# Tuning a helical minibinder against a CXXC motif containing zinc binding protein

Target, CXXC motif containing zinc binding protein (possibly one domain of it): MGKIALQLKATLENVTNLRPVGEDFRWYLKMKCGNCGEISEKWQYIRLMDSVALKGGRGSASMVQKCKLCARENSIDILSSTIKAYNAEDNEKFKTIVEFECRGLEPVDFQPQAGFAADGVESGTVFSDINLQEKDWTDYDEKAQESVGIFEVTHQFVKC

Starting minibinder, 64 residues: QSREEIIQMMKDVLDVIQELIQRIINILESGGGSEKDKRRIRRLLKMIAKLMERLIELIEELMQ

The site lay mostly on target strands and comprised T11, E13 and residues from D136 to E152, including the aromatics Y140 and F151. Binder helix 1 met target Y140 and Q145. Helix 2 set M47 and L51 against the two rings and paired R39, R43, K46 and R54 with acidic target side chains.

Every structure and binding effect described here was computed rather than measured. Each trial modified the current lead, the best design so far, and was compared with it.

## Both helices along the target's strands

Trial 1 combined V16→W with R54→K and was predicted to impair binding severely. The tryptophan hydrogen-bonded to the backbone of target Q145, but binder D12 lost its hold on that residue and V13 left target Y140. Since the lysine kept the salt bridge to target E142, crowding at position 16 seemed the likelier cause, though neither mutation was tested alone.

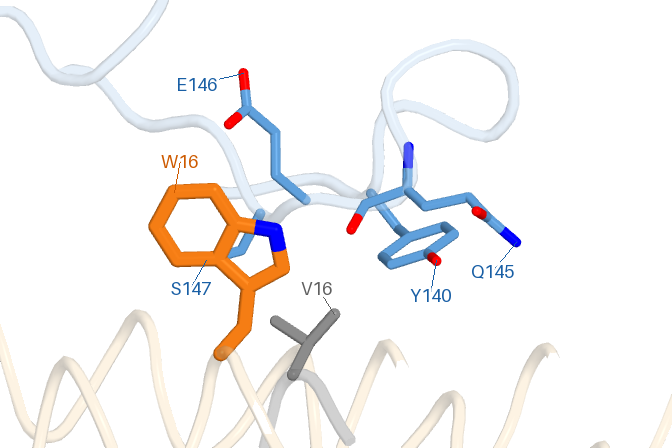
V16→W, with the old side chain in gray, the new one in orange and target Y140, Q145, E146 and S147 in blue. Only one of the repeated predictions is pictured each time, with dashes for its possible hydrogen bonds; the discussion ignores those that don't recur across predictions.

In trial 2, V16→I and K46→Y brought a large predicted loss. The complex could not be modelled with confidence, so the new contacts were unknown. Binder K46 had rested against target F151 and formed a salt bridge with D136, which tyrosine cannot do, but the extra bulk at position 16 may also have mattered.

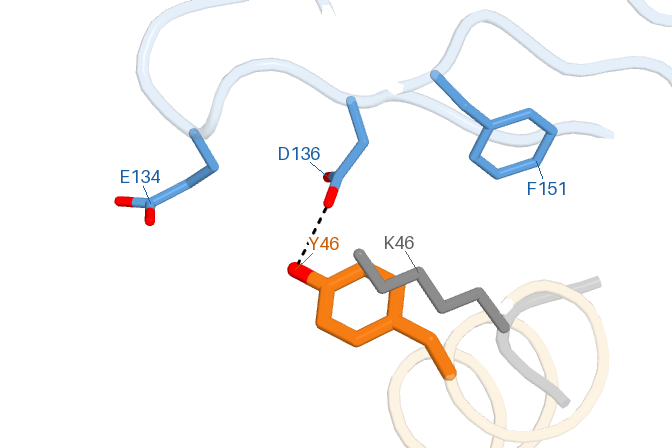
K46→Y beside target E134, D136 and F151.

Trial 3 introduced D12→N and E35→D, and predicted affinity rose. The asparagine stayed against target Q145, without the aspartate's hydrogen bond in this model, and binder M9 gained contact with target E142. Position 35 had no stable partner before or after. Removing a negative charge near an acidic surface may have helped, but the mutations were not separated. Both were carried forward.

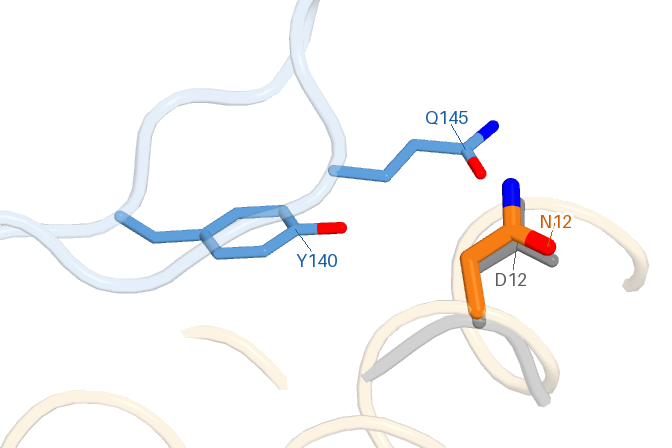
D12→N near target Y140 and Q145.

L51→P, alone in trial 4, was predicted to improve binding and joined the current lead. Like the leucine, the proline touched target Y140. Binder V16 and R54 now met that ring too, and the M47 backbone hydrogen-bonded to target S147, although M9 slipped from target E142. Proline usually strains a helix, but here its compact ring may have let the neighbours settle closer.

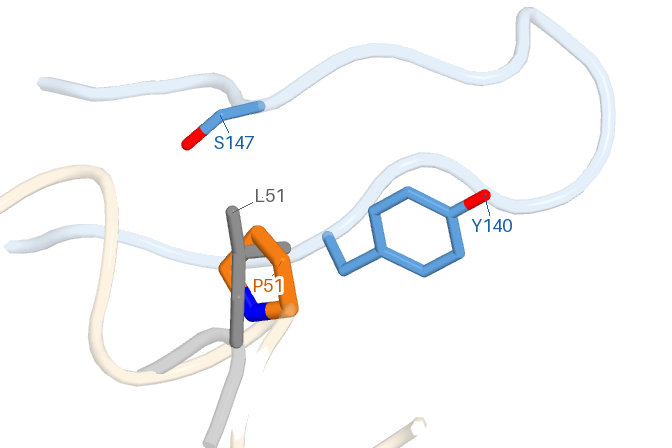
L51→P with target Y140 and S147.

## From the E152 edge to the Y140 ring

Trial 5, R39→S, left predicted affinity about level and was not kept. A hydrogen bond from the serine replaced the salt bridge to target E152, suggesting that this position did not need a charge.

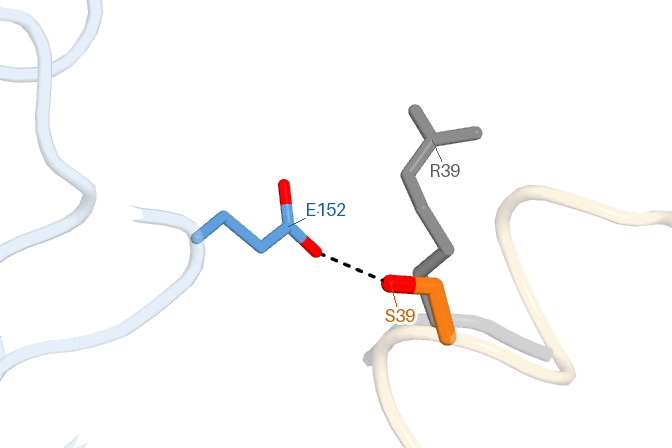
R39→S opposite target E152.

With R43→G and R54→I in trial 6, predicted affinity fell steeply. The salt bridges from binder R43 to target E13 and E152 vanished, and glycine only grazed F151. The isoleucine still touched target Y140 but could not pair with E142. Lost charge pairs and glycine's tendency to loosen helices were both plausible causes.

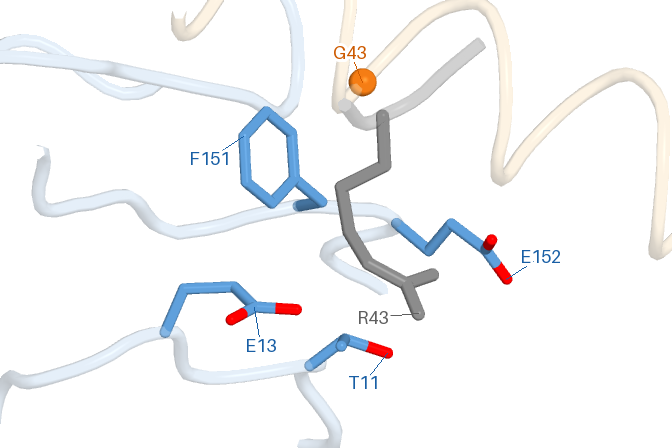
R43→G among target T11, E13, F151 and E152.

Trial 7 paired M9→K with V13→A for a predicted gain. The lysine lay against target E142, which the methionine had only brushed, while the alanine kept the contact with target Y140. Binder R54 also fitted more closely against E142. A positive charge near that acid and a smaller group beside the ring could each have helped. Both mutations entered the current lead.

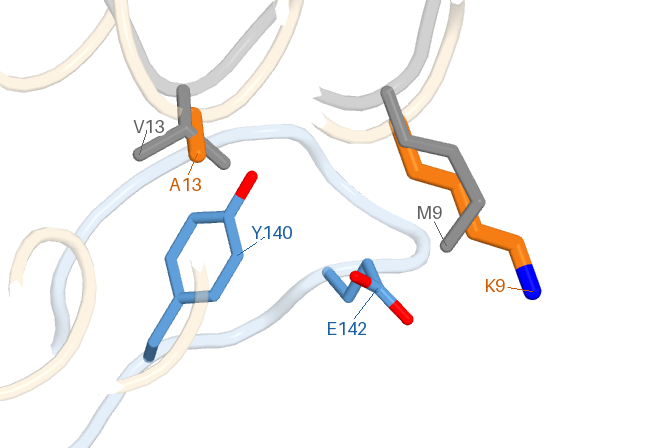
V13→A and M9→K next to target Y140 and E142.

R23→K and M47→L, in trial 8, made little difference to predicted binding and were set aside. Neither residue at position 23 engaged the target steadily. The leucine kept the methionine's contacts with target S147 and F151 and traded E13 for T138 and V148, so either hydrophobic side chain appeared to suit this patch.

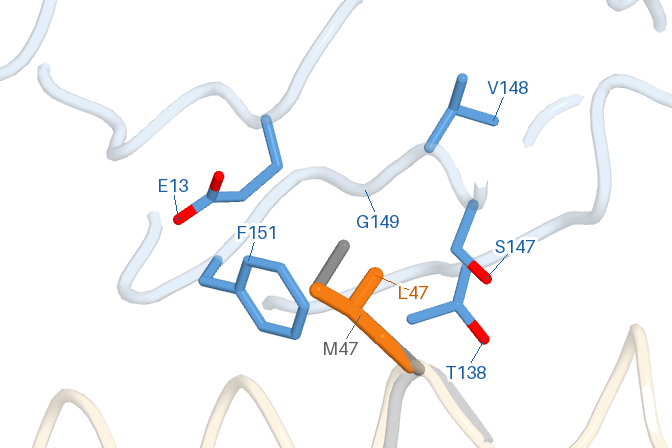
M47→L facing target E13, T138, S147, V148 and F151.

Trial 9 tested R39→Y with L58→Y and gave a predicted loss. Binder Y58 hydrogen-bonded to target E142 and K9 gained a salt bridge there, but R54 sat less snugly against it. Across the site, positions 39 and 43 both lost their salt bridges to target E152. Either disturbance might have outweighed the new bonds.

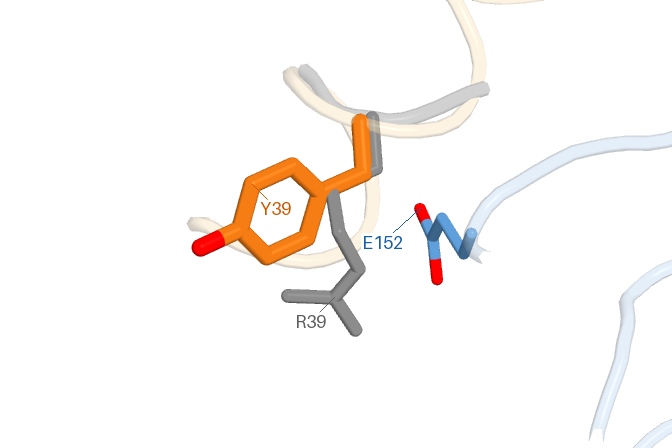
R39→Y beside target E152.

Trial 10, R43→N plus K50→Y, was predicted to impair binding. The asparagine retained target F151 but gave up T11 and the salt bridges to E13 and E152. The tyrosine added target T138 to the lysine's contacts with D139 and Y140. Each mutation removed a positive charge facing an acidic surface, and their effects could not be told apart.

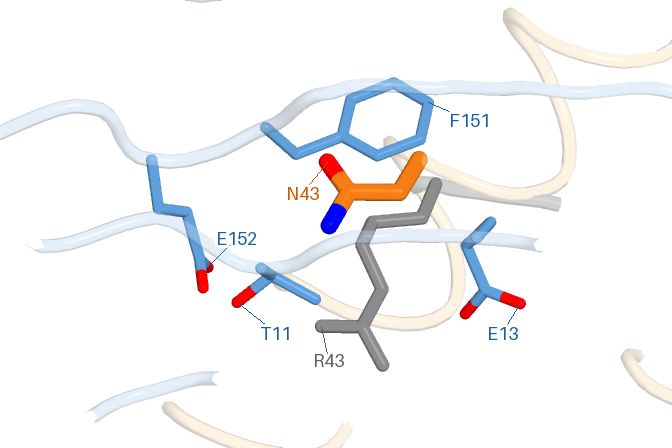
R43→N with target T11, E13, F151 and E152.

## Around Y140, E142 and S147

A13→R and R54→F together produced a large predicted loss in trial 11. Both new side chains touched target Y140, and the salt bridge to E142 passed from binder position 54 to 13. Meanwhile, binder V16 lost target Q145 and E146. The relocated charge pair apparently could not make up for the original one or for the altered seating of helix 1.

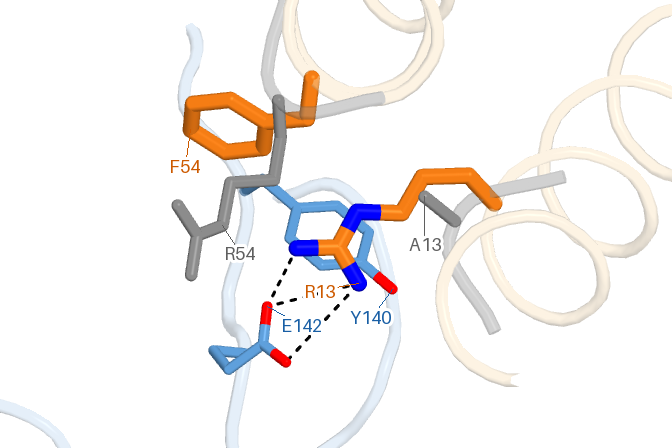
R54→F and A13→R around target Y140 and E142.

Trial 12 made the single mutation K50→F, and predicted affinity fell. Like the earlier tyrosine, the phenylalanine reached target T138 as well as D139 and Y140. Touching more of the target was not enough, perhaps because lysine's charge complemented D139 even without a salt bridge.

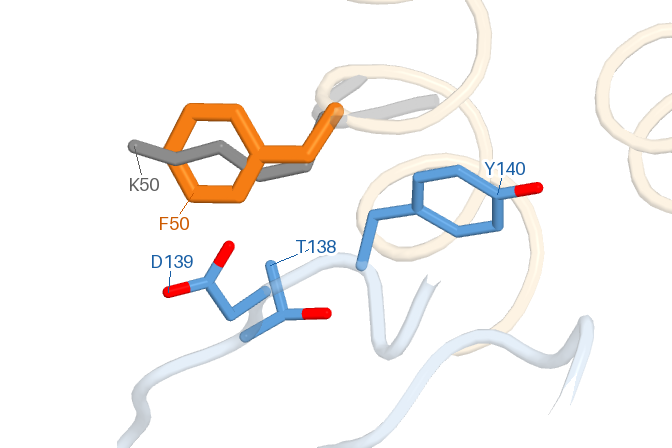
K50→F alongside target T138, D139 and Y140.

V16→R, in trial 13, was predicted to impair binding greatly. The valine had nestled among target Y140, Q145 and E146. The arginine hydrogen-bonded to the Q145 backbone, but binder A13 came away from Y140. This echoed the tryptophan of trial 1 and suggested that a large residue here displaces its neighbours.

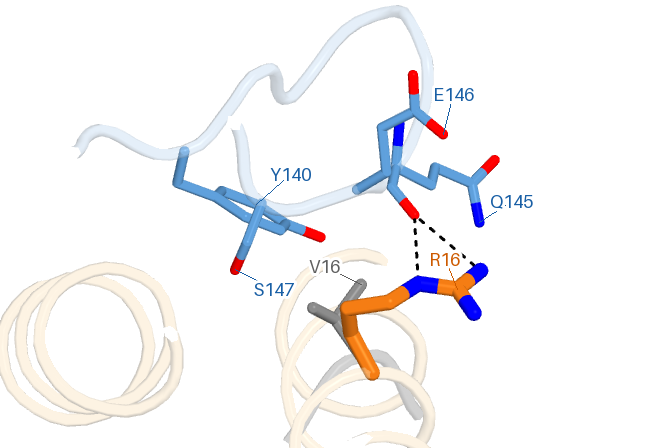
V16→R amid target Y140, Q145, E146 and S147.

In trial 14, R54→M led to a predicted loss. The methionine still lay against target Y140 and E142 but could not form the salt bridge, and binder A13 lost contact with the ring. Binder K9 paired with E142 instead, without restoring predicted affinity. The arginine therefore seemed to contribute charge as well as shape.

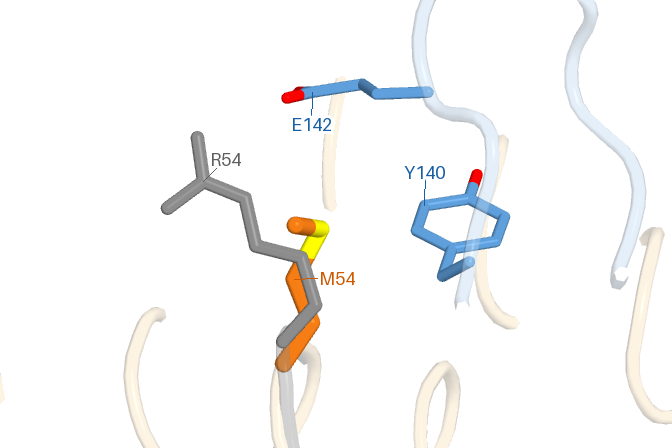
R54→M near target Y140 and E142.

Trial 15, L20→F, lowered predicted affinity. The phenylalanine pressed against target S147, which the leucine had scarcely reached. In exchange, binder V16 lost target Q145 and E146, and binder R39 lost its bridge to E152, as though the added bulk had shifted the whole binder.

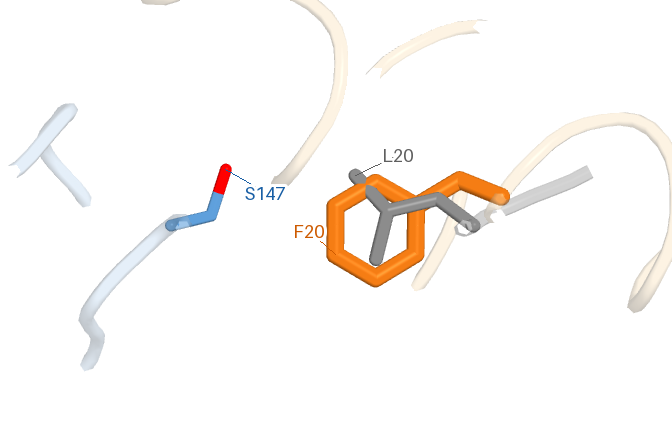
L20→F next to target S147.

With A13→W, trial 16 gave a predicted loss. Where the alanine had touched only target Y140, the tryptophan also spread over D141, E142, Q145 and E146. Binder V16 lost its contacts with Y140, Q145 and E146, so the large ring seemed to win its surface at the valine's expense.

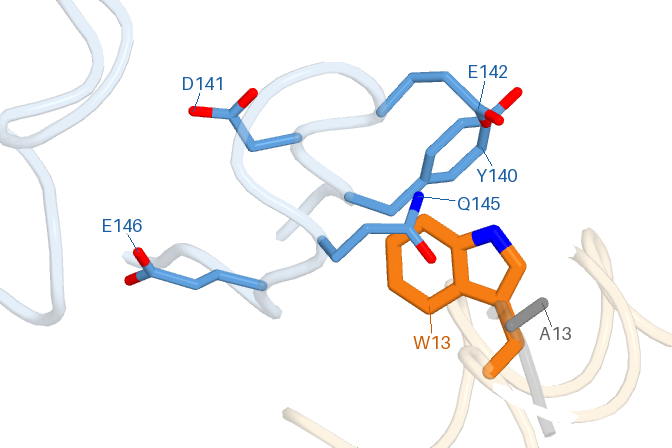
A13→W with target Y140, D141, E142, Q145 and E146.

## The acidic rim and the aromatic centre

Trial 17 combined R39→M and R43→D, with essentially no change in predicted binding. Both arginines' salt bridges disappeared. The methionine leaned on target E152, and the aspartate touched F151 despite lying near the like charge of E152. Binder R23 and R40 formed new bridges to target E13, which may have compensated. The current lead stayed as it was.

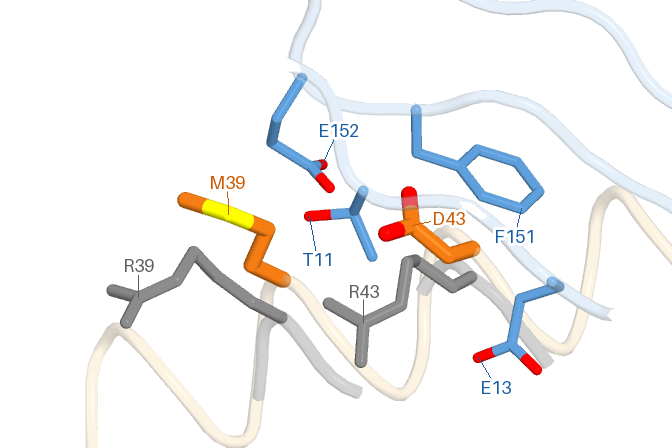
R43→D and R39→M facing target T11, E13, F151 and E152.

After V16→A and R54→N in trial 18, predicted affinity fell sharply. No reliable binding geometry emerged, so new contacts could not explain the result. Both mutations shortened side chains that had flanked target Y140, and asparagine lacked the charge to pair with target E142.

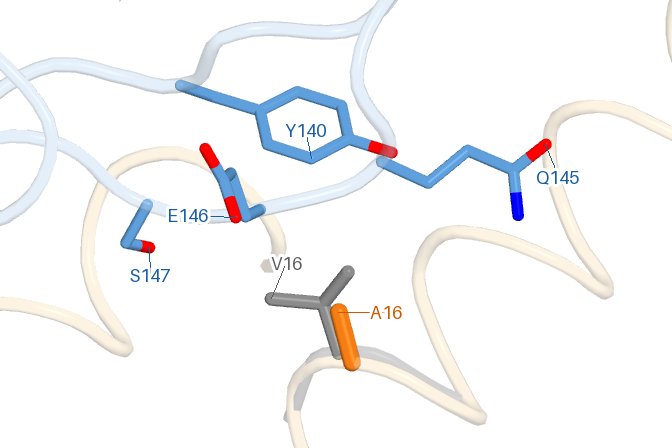
V16→A, superimposed on the earlier design's pose, with target Y140, Q145, E146 and S147.

Trial 19, K50→R with P51→E, was predicted to impair binding severely. The binder's placement was too uncertain for contacts to be read. Arginine preserved the charge at position 50, whereas glutamate put an acid where proline had met target Y140, amid other acids. That made P51→E the stronger suspect, though only by inference.

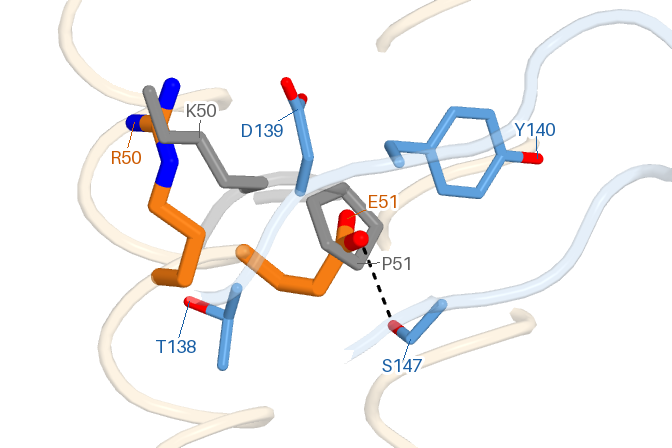
K50→R and P51→E with target T138, D139, Y140 and S147.

## The interface as a whole

The best design was the current lead from trial 7, carrying M9→K, D12→N, V13→A, E35→D and L51→P. It showed a large predicted gain over the start, and its interface was modelled with confidence, including a hydrogen bond from binder N12 to target Q145.

Final sequence: QSREEIIQKMKNALDVIQELIQRIINILESGGGSDKDKRRIRRLLKMIAKPMERLIELIEELMQ

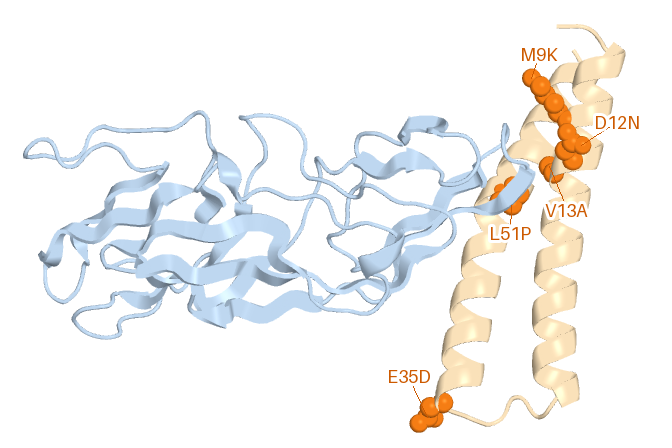
The whole final complex, with the target in pale blue, the binder in pale orange and side chains that differ from the start as orange spheres.

The predictions favored compact binder side chains around target Y140: alanine at 13, valine at 16 and proline at 51, the last being the only gain traced to a single mutation. Beside them they favored positive charge, with R54 bridging to target E142 and K50 lying against D139. Support for binder K9, a neutral N12 and K46 opposite target D136 came only from paired mutations.

The end near target F151 and E152 appeared more tolerant. Methionine or leucine served at binder position 47, R39 was replaceable, and R43 could go in one variant where other arginines reached target E13. The changes to avoid, by these predictions, were bulky residues at binder positions 13, 16 and 20, loss of the positive charge at 50 or 54, and possibly an acid at 51.